# Substitution analysis of a minibinder against a bacterial carbohydrate-binding protein

The target was a bacterial carbohydrate-binding protein, or possibly one domain of it.

Target sequence: MRKKLIARDMKAESDNEESWLDLENLVQVEMSSEDEAYPIESALAAGTGPGWRAAEAGEQTLRLLFDQPQRIELIRLLFQVDDQERTQQFTLRWSPDGGATYHEIARQQYNFSAPDATQELETFRVDFDGVTALELQIIPDISGGNARASLARWAVA

Starting binder sequence: GLLLYFGDSRFFELERDEISVVETNSGEPVYYEFVADDTVVFYDADGNEVARVYQDGNRARILYYSDRYQ

Computed backbone of the complex, before any changes:
């Protein structure tokens, strides 16, 4: 009986084939607040950490300030919200001039409703050169109230 | 800034096939109409477009939003 085992090529597309920038080593971060148990590093590093959370209710701002201007072609945002039903808005912007002026990339609302709608994953394919800053502004509930913003992942390539 | 008020405080509950009025947080009326199955335009009392919103499932992308209401 002739038998040959062949090795299966397990070359599947993975997240590491998206040449993600190593943001922790490329940026300084500005933020309006941070819960110390949920630091911004948890949203910027590769992996499955819990992400960033605001220490204060209401609107929040996060900025990535690049040490050197970057060419950016891909931006990915992940929001995970499983508390009460709410409509969240974010505005994503970029700056070519150190934050003196910003250009809007997107402004978007999402209606979170557990258990069926608890995750918002957004991917923006762009073509920006000379990016010195990215800004993410989050209104966790456009109806008001005391919701706190969170961000599970912010990845840039 | 002032967000545009979308019906019952939620964009996804707007009535189709009507020109309707909603009030902004400042009390100014705006009018809206669906210009496509997935697209709503908001107008001020003078008929100027003040916002344009595209809906895809649970997301609403704001394609244009007048600085007057920020």
């Amino acid at each position: 009986m002739r038998k040959k085992l062949i090795a299966r090529d397990m070359k599947a597309e993975s997240d590491n084939e998206e040449s993600w920038l190593d943001l922790e080593n490329l940026v300084q971060v500005e933020m309006s607040s941070e819960d110390e148990a949920y630091p911004i590093e948890s949203a910027l590093a590769a992996g499955t950490g819990p992400g960033w959370r605001a220490a204060e209710a209401g609107e929040q701002t996060l900025r990535l300030l690049f040490d050197q201007p970057q060419r950016i072609e891909l931006i990915r945002l992940l929001f995970q919200v499983d508390d009460q039903e709410r409509t969240q808005q974010f505005t994503l912007r970029w700056s070519p001039d150190g934050g003196a002026t910003y250009h809007e990339i997107a402004r978007q609302q999402y209606n979170f409703s557990a258990p069926d709608a608890t995750q918002e994953l957004e991917t923006f394919r762009v073509d920006f050169d000379g990016v010195t800053a990215l800004e993410l502004q989050i209104i966790p509930d456009i109806s008001g109230g005391n919701a706190r913003a969170s961000l599970a992942r912010w990845a840039v390539a | 800034g002032l967000l545009l008020y979308f019906g019952d405080s939620r964009f996804f509950e707007l009535e189709r096939d009507e020109i309707s009025v909603v009030e902004t947080n400042s009390g100014e009326p705006v009018y809206y109409e669906f210009v496509a199955d997935d697209t709503v335009v908001f107008y001020d009392a003078d008929g100027n477009e003040v916002a344009r919103v595209y809906q895809d499932g649970n997301r609403a992308r704001i394609l244009y939003y007048s600085d007057r209401y920020q």

All structures and effects on binding were computed rather than measured, with each outcome reflecting how a structure prediction model rated the interface.

## Step 1. p.Ile62Phe

With p.Ile62Phe in the starting binder, computed binding went up sharply, and the variant became the incumbent. Ile62, in the binder's fifth strand, had formed a backbone hydrogen bond with target Arg107 and rested against it. Phenylalanine kept both interactions and also reached target Gln109, suggesting that the broader ring covered this target strand better. Binder Leu3 left target Ile142, but Leu3 and Tyr5 gained backbone hydrogen bonds to target Asn111 and Gln109, respectively.

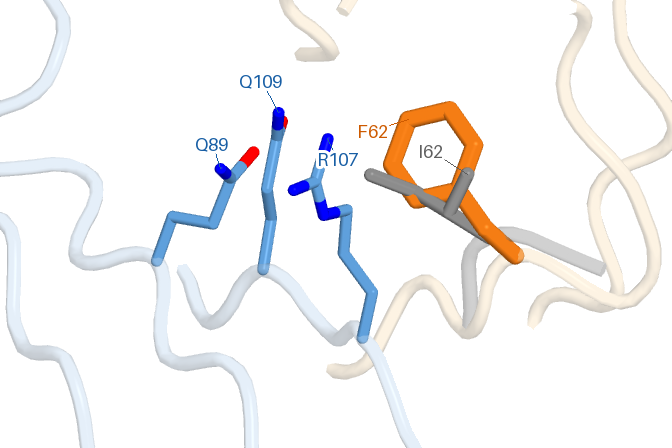
The p.Ile62Phe site, with the old side chain in gray, the new one in orange, and target Gln89, Arg107 and Gln109 in blue. Each close-up shows one of several predicted models, with close polar atoms joined by dashes; only those that persist from model to model count as bonds in the text.

## Step 2. p.Arg61Tyr/p.Gln70Ser

The p.Arg61Tyr/p.Gln70Ser variant was inferior to the incumbent by the score. On the fifth strand, Tyr61 still lay against target Gln108 but lacked arginine's hydrogen bond to it and the salt bridge with target Glu122. The binder's last residue only grazed target Arg107, whether glutamine or serine. Loss of the polar contacts at position 61 was the likelier cause, although the substitutions were not separated.

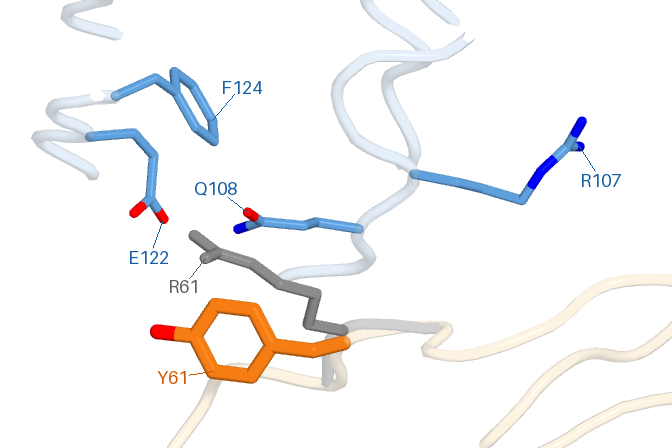
The p.Arg61Tyr site beside target Gln108, Glu122 and Phe124.

## Step 3. p.Tyr5Arg/p.Val50Ile

Together, p.Tyr5Arg/p.Val50Ile were predicted to destabilize the complex. In the binder's N-terminal loop, Tyr5 had touched target Thr87, Ile142 and Ser143. Arginine retained only Ile142 among these, along with the backbone hydrogen bond to target Gln109. Position 50, in the fourth strand, made no persistent target contact in either form. Binder Arg61 also lost its salt bridge, and the decline could not be assigned to one substitution.

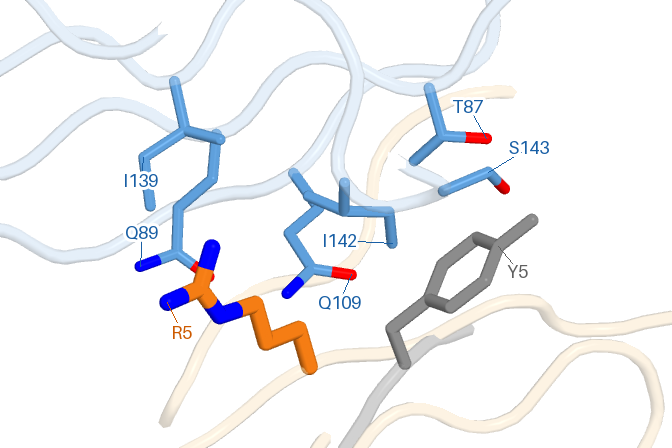
The p.Tyr5Arg substitution among target Thr87, Gln109, Ile142 and Ser143.

## Step 4. p.Arg59Ser/p.Arg61Gly

Computed binding fell steeply with p.Arg59Ser/p.Arg61Gly. In the incumbent, both arginines had leaned on target Gln108 and paired with the negative charge of target Glu122. The variant could not be placed reliably on the target, so its contacts were unknown. Serine and glycine offer neither the reach nor the charge of arginine, and glycine may also have loosened the strand.

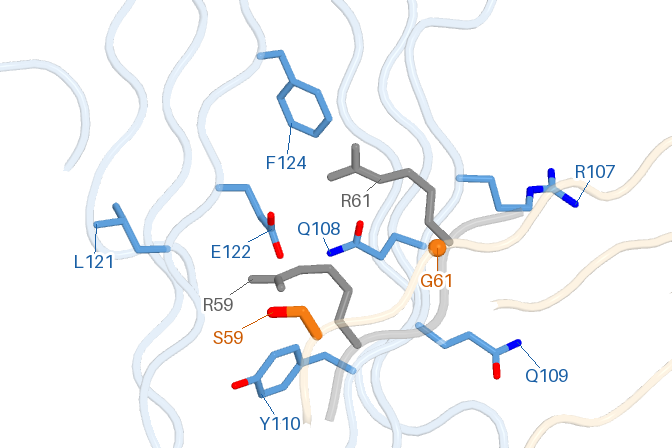
The p.Arg59Ser/p.Arg61Gly variant laid onto the earlier design's pose, near target Gln108, Tyr110 and Glu122.

## Step 5. p.Leu4His/p.Asn58Tyr

By the score, p.Leu4His/p.Asn58Tyr was far inferior. In the loop before the fifth strand, Tyr58 preserved the backbone pairing with target Asn111 and the contact with Tyr110, but its other packing moved from Asn111 to Ala117. His4 lost leucine's marginal contact with target Gln109. The binder shifted, and its Leu3 and Tyr5 gave up their backbone hydrogen bonds to the target. Either substitution could have dislodged the N-terminal loop.

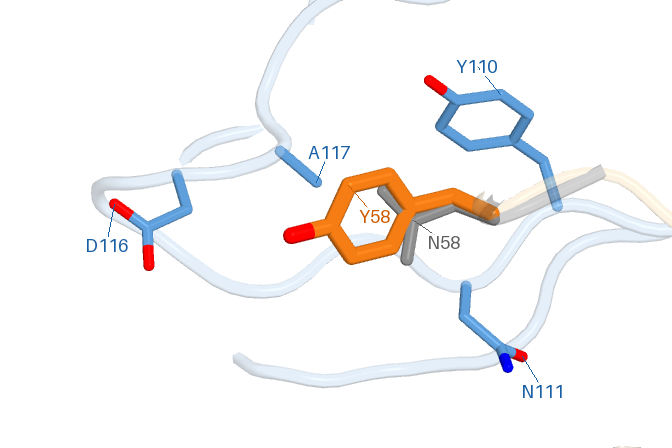
The p.Asn58Tyr site with target Tyr110, Asn111, Asp116 and Ala117.

## Step 6. p.Tyr5Arg/p.Phe11Pro

The combination p.Tyr5Arg/p.Phe11Pro was predicted to stabilize the complex and was carried forward. Loop residue Phe11 had made no lasting target contact, whereas proline settled against target Ile142 and Ser143. Arg5 gave up tyrosine's contacts with target Thr87 and Ser143 but added a hydrogen bond to the Ile142 backbone. Binder Leu2 and Leu4 came to rest on target Asn111 and Gln109, respectively. The contrast with step 3 suggested a role for proline, perhaps in shaping the loop, but neither substitution was tested alone.

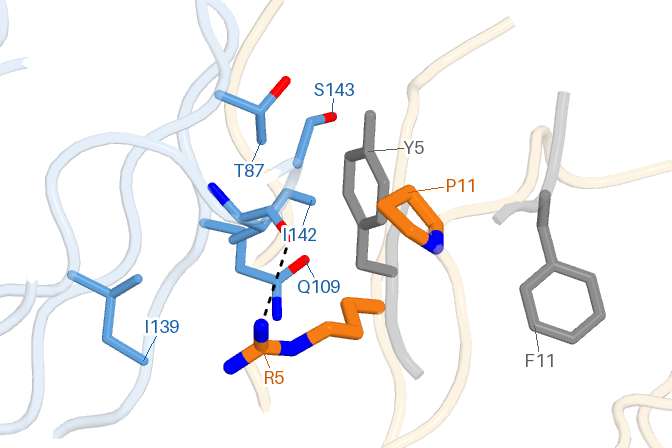
The p.Tyr5Arg/p.Phe11Pro pair near target Thr87, Gln109, Ile142 and Ser143.

## Step 7. p.Arg59Tyr/p.Arg61Phe

Introducing p.Arg59Tyr/p.Arg61Phe drove computed binding far down. Both rings found partners: Tyr59 lay against target Gln108 and Tyr110 and hydrogen-bonded to the former, while Phe61 met target Ala106 and Gln108. However, both salt bridges to target Glu122 disappeared, as did the bond from binder Leu3 to target Asn111. Aromatic packing apparently could not replace charge pairing on this face of the strand.

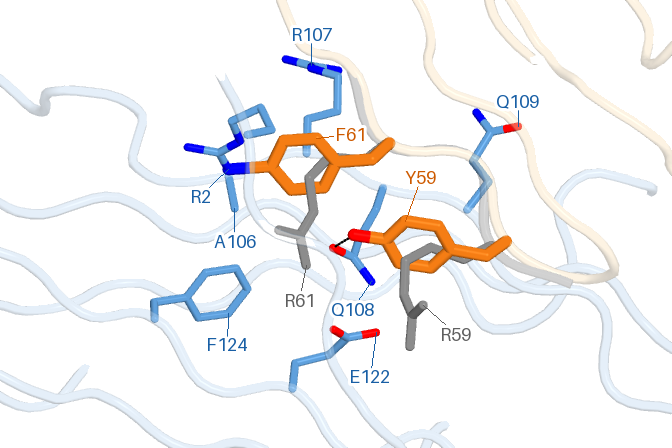
The p.Arg59Tyr/p.Arg61Phe pair with target Ala106, Gln108, Glu122 and Phe124.

## Step 8. p.Leu2Phe

Computed binding was essentially unchanged by p.Leu2Phe, and the incumbent was retained. Near the binder's N terminus, Leu2 had rested on target Asn111, which phenylalanine only brushed. Close packing at this position therefore seemed to contribute little.

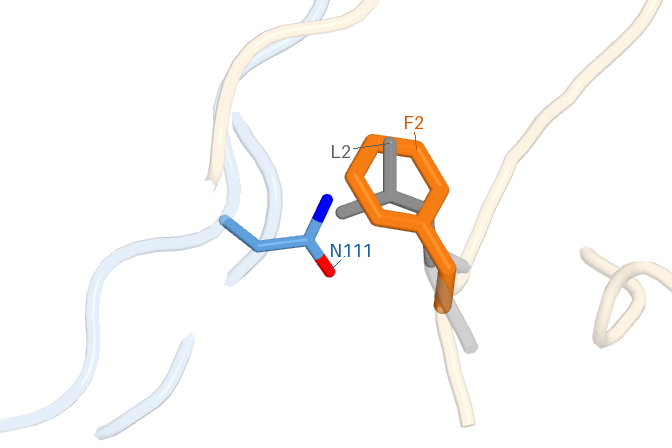
The p.Leu2Phe site next to target Asn111.

## Step 9. p.Leu4Asn

The substitution p.Leu4Asn was predicted to destabilize the complex severely. Leu4 had lain against target Gln109, whereas asparagine made only glancing contact with target Ile142. The binder moved, its Leu2 left target Asn111, and its Leu3 and Arg5 lost their backbone hydrogen bonds. A new salt bridge between binder Arg10 and target Glu85 did not compensate. As step 5 had also suggested, a nonpolar side chain here may hold the N-terminal loop in register.

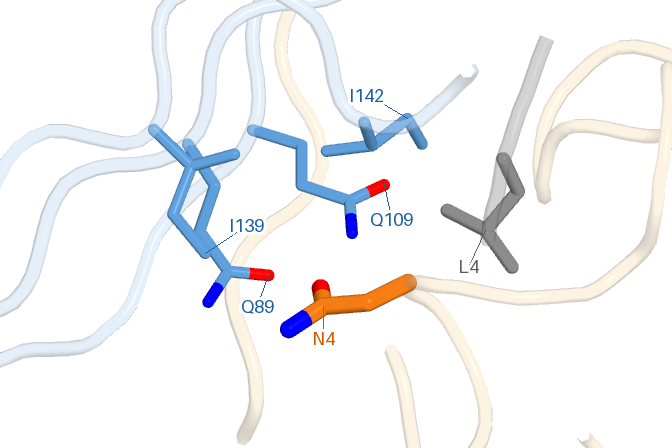
The p.Leu4Asn site, with the old binder laid onto the new pose, near target Gln109 and Ile142.

## Step 10. p.Phe62Ile

The reversion p.Phe62Ile proved greatly inferior by the score. Isoleucine maintained the backbone pairing with target Arg107 and touched Gln109, but no longer packed against both. Binder Tyr64 picked up contact with Arg107, while binder Leu3 lost its bond to target Asn111 and Leu4 left Gln109. This supported the inference that the ring helped seat the N-terminal loop as well as the strand.

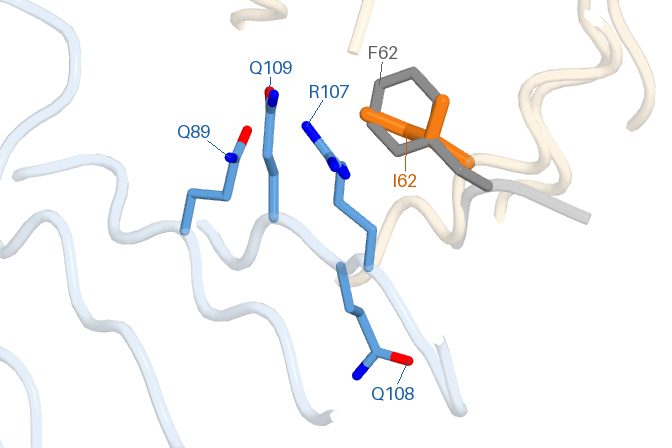
The p.Phe62Ile site with target Gln89, Arg107, Gln108 and Gln109.

## Step 11. p.Arg5His

Computed binding went down with p.Arg5His. Histidine preserved the loop's backbone hydrogen bond to target Gln109 and its contact with target Ile142, but not the hydrogen bond to the Ile142 backbone. The shorter side chain probably could not reach that far.

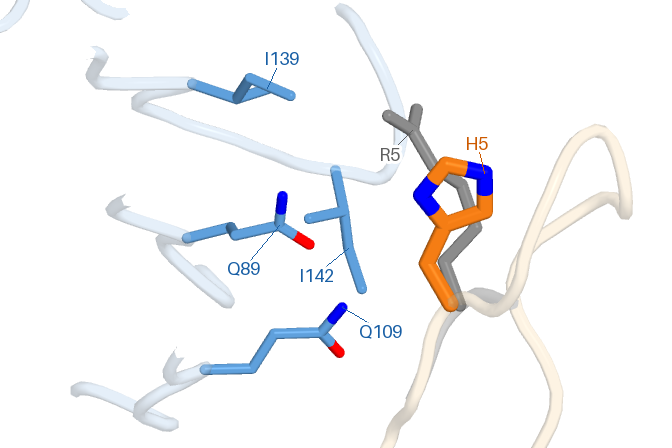
The p.Arg5His substitution beside target Gln89, Gln109, Ile139 and Ile142.

## Step 12. p.Gln70Arg

The p.Gln70Arg variant was level with the incumbent by the score and was not kept. Glutamine had scarcely met target Arg107, whereas Arg70 formed a hydrogen bond to it through the binder backbone. A bond at a presumably mobile chain end may be worth little.

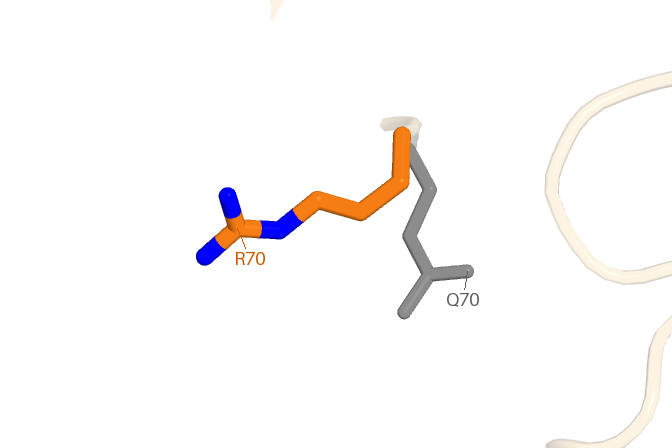
The p.Gln70Arg site, with no target residue near enough to be drawn.

## Step 13. p.Leu3Ile

The p.Leu3Ile variant was superior by the score and became the incumbent. Isoleucine kept the backbone hydrogen bond to target Asn111 but lost leucine's contact with target Ile142, so the contacts did not explain the gain. One possibility was that a beta-branched side chain favored an extended backbone suited to that bond.

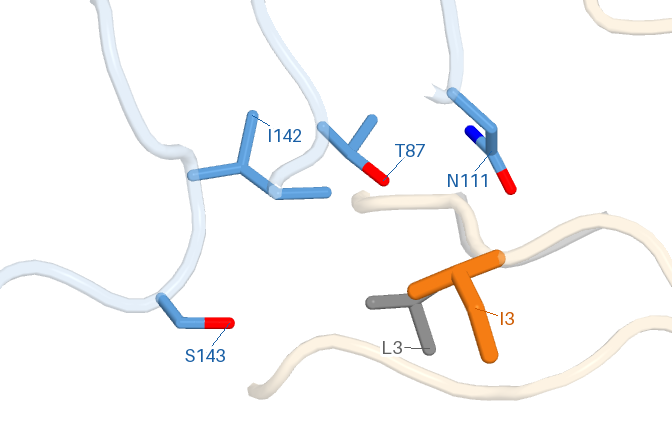
The p.Leu3Ile site among target Thr87, Asn111, Ile142 and Ser143.

## Step 14. p.Phe62Ile

Repeated in the Ile3 background, p.Phe62Ile lowered computed binding, though less drastically than in step 10. Ile62 again kept its backbone bond to target Arg107 while packing only against Gln109. Binder Tyr64 and Gln70 gained contacts with Arg107, but binder Leu4, Arg61 and Tyr65 lost their packing on target Gln109, Gln108 and Arg107, respectively. In each background examined, only phenylalanine spanned both Arg107 and Gln109.

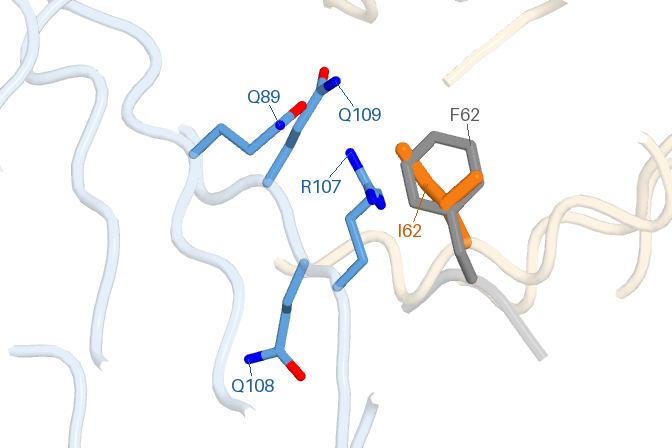
The p.Phe62Ile substitution near target Gln89, Arg107, Gln108 and Gln109.

## Step 15. p.Arg5Trp

No appreciable change in stability was predicted for p.Arg5Trp, so arginine stayed. Tryptophan retained the backbone bond to target Gln109 and lost the hydrogen bond to target Ile142, but spread across target Gln89, Ile139 and Ile142. Binder Gln70 also gained a hydrogen bond to target Arg107. The broad indole surface plausibly made up for the missing polar contact.

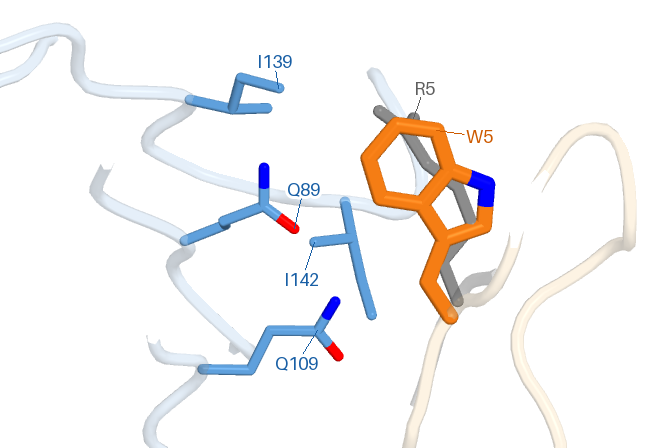
The p.Arg5Trp site with target Gln89, Gln109, Ile139 and Ile142.

## Step 16. p.Leu2Glu/p.Arg59Asp

With p.Leu2Glu/p.Arg59Asp, computed binding dropped heavily. Leu2 had touched target Asn111, and Arg59 had lain across target Gln108 and Tyr110 while forming a salt bridge with Glu122. No dependable arrangement emerged for the variant. Repulsion between Asp59 and target Glu122 was a reasonable explanation, although a contribution from binder Glu2 could not be excluded.

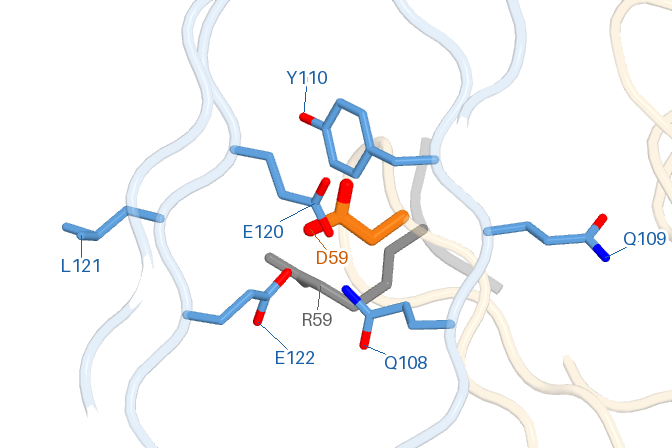
The p.Arg59Asp site, with the variant laid onto the earlier design's pose, near target Gln108, Tyr110 and Glu122.

## Step 17. p.Arg5Pro

For p.Arg5Pro, the prediction was a strongly destabilized complex. Proline held none of arginine's contacts with target Gln109 and Ile142. The binder was displaced, its Leu2, Ile3 and Leu4 lost their interactions with target Asn111 and Gln109, and its Phe12 met Asn111 instead. Proline lacks an amide hydrogen and restricts the backbone, either of which could have broken the loop's hydrogen bonding.

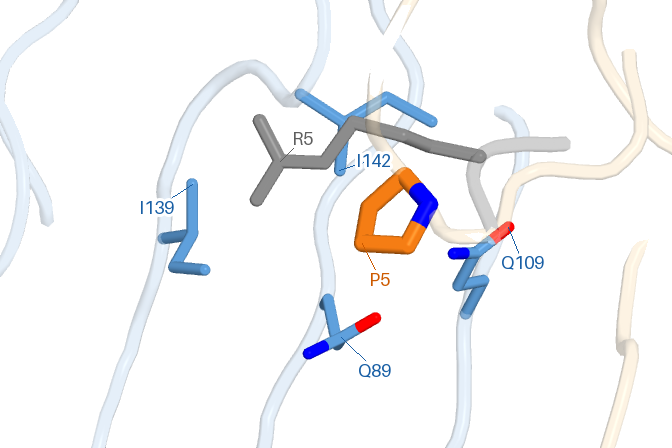
The p.Arg5Pro substitution near target Gln89, Gln109, Ile139 and Ile142.

## Step 18. p.Arg5Ile

By the score, p.Arg5Ile was inferior to the incumbent. Like histidine, isoleucine kept the backbone bond to target Gln109 and touched target Ile142 without hydrogen-bonding to it. Binder Leu4 also slipped off Gln109. Unlike tryptophan, this compact side chain added no new packing, which may explain why the lost bond went uncompensated.

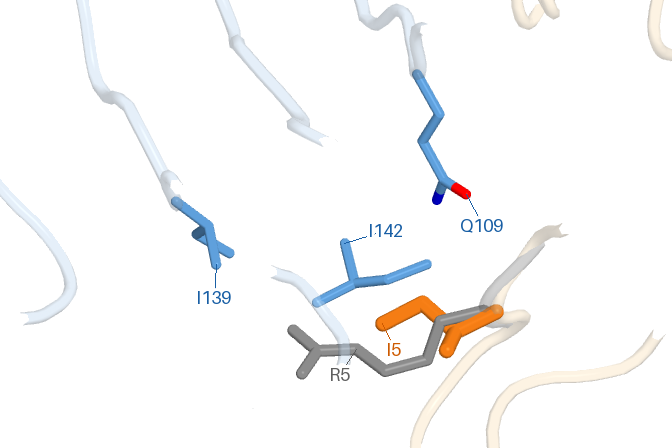
The p.Arg5Ile site beside target Gln109, Ile139 and Ile142.

## Step 19. p.Pro11Ile

Computed binding went down markedly with p.Pro11Ile. Isoleucine contacted target Ile142 and Ser143 as proline had, so the local contacts did not account for the result. Farther away, binder Leu2, Ile3 and Leu4 lost their interactions with target Asn111 and Gln109, while binder Tyr65 gained hydrogen bonds to target Glu104 and Arg107. Proline's value probably lay in constraining the loop so that the N-terminal residues stayed on the target.

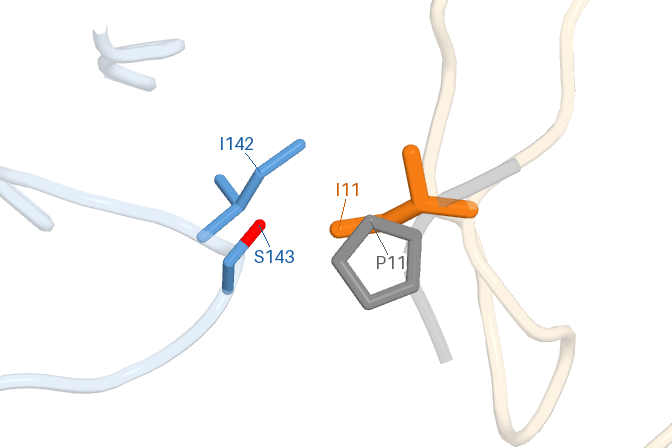
The p.Pro11Ile site with target Ile142 and Ser143.

## Final design and interface preferences

The best design was the incumbent from step 13, which carried p.Leu3Ile/p.Tyr5Arg/p.Phe11Pro/p.Ile62Phe. It was far superior to the starting binder by the score, and its interface was predicted with confidence.

Final binder sequence: GLILRFGDSRPFELERDEISVVETNSGEPVYYEFVADDTVVFYDADGNEVARVYQDGNRARFLYYSDRYQ

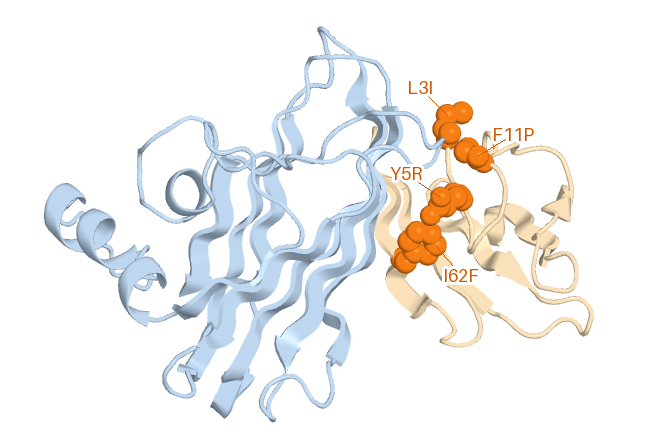
The whole final complex, with the target in pale blue, the binder in pale orange, and side chains differing from the start as orange spheres.

The predictions favored a binder that paired with the target strand from Arg107 to Asn111, through the backbones of binder Asn58, Ala60 and Phe62. Along this stretch, they preferred arginines at positions 59 and 61, whose long cationic side chains reached target Glu122, and an aromatic ring at position 62 spanning target Arg107 and Gln109. The arginines were only ever replaced in double substitutions, so their individual contributions remained unresolved.

The binder's N-terminal loop supplied the rest of the main interface, against target Gln109, Asn111, Ile142 and Ser143. Here the predictions favored isoleucine at position 3, nonpolar leucine at 4, a large, far-reaching side chain such as arginine or tryptophan at 5, and proline at 11. Positions 2 and 70 tolerated the single substitutions tried.

The predictions argued against removing or reversing the positive charge facing target Glu122, and against isoleucine at binder position 11 or 62, a polar residue at 4, and histidine, isoleucine or especially proline at 5. New peripheral contacts did not rescue computed binding when the N-terminal loop lost its backbone hydrogen bonds to the target.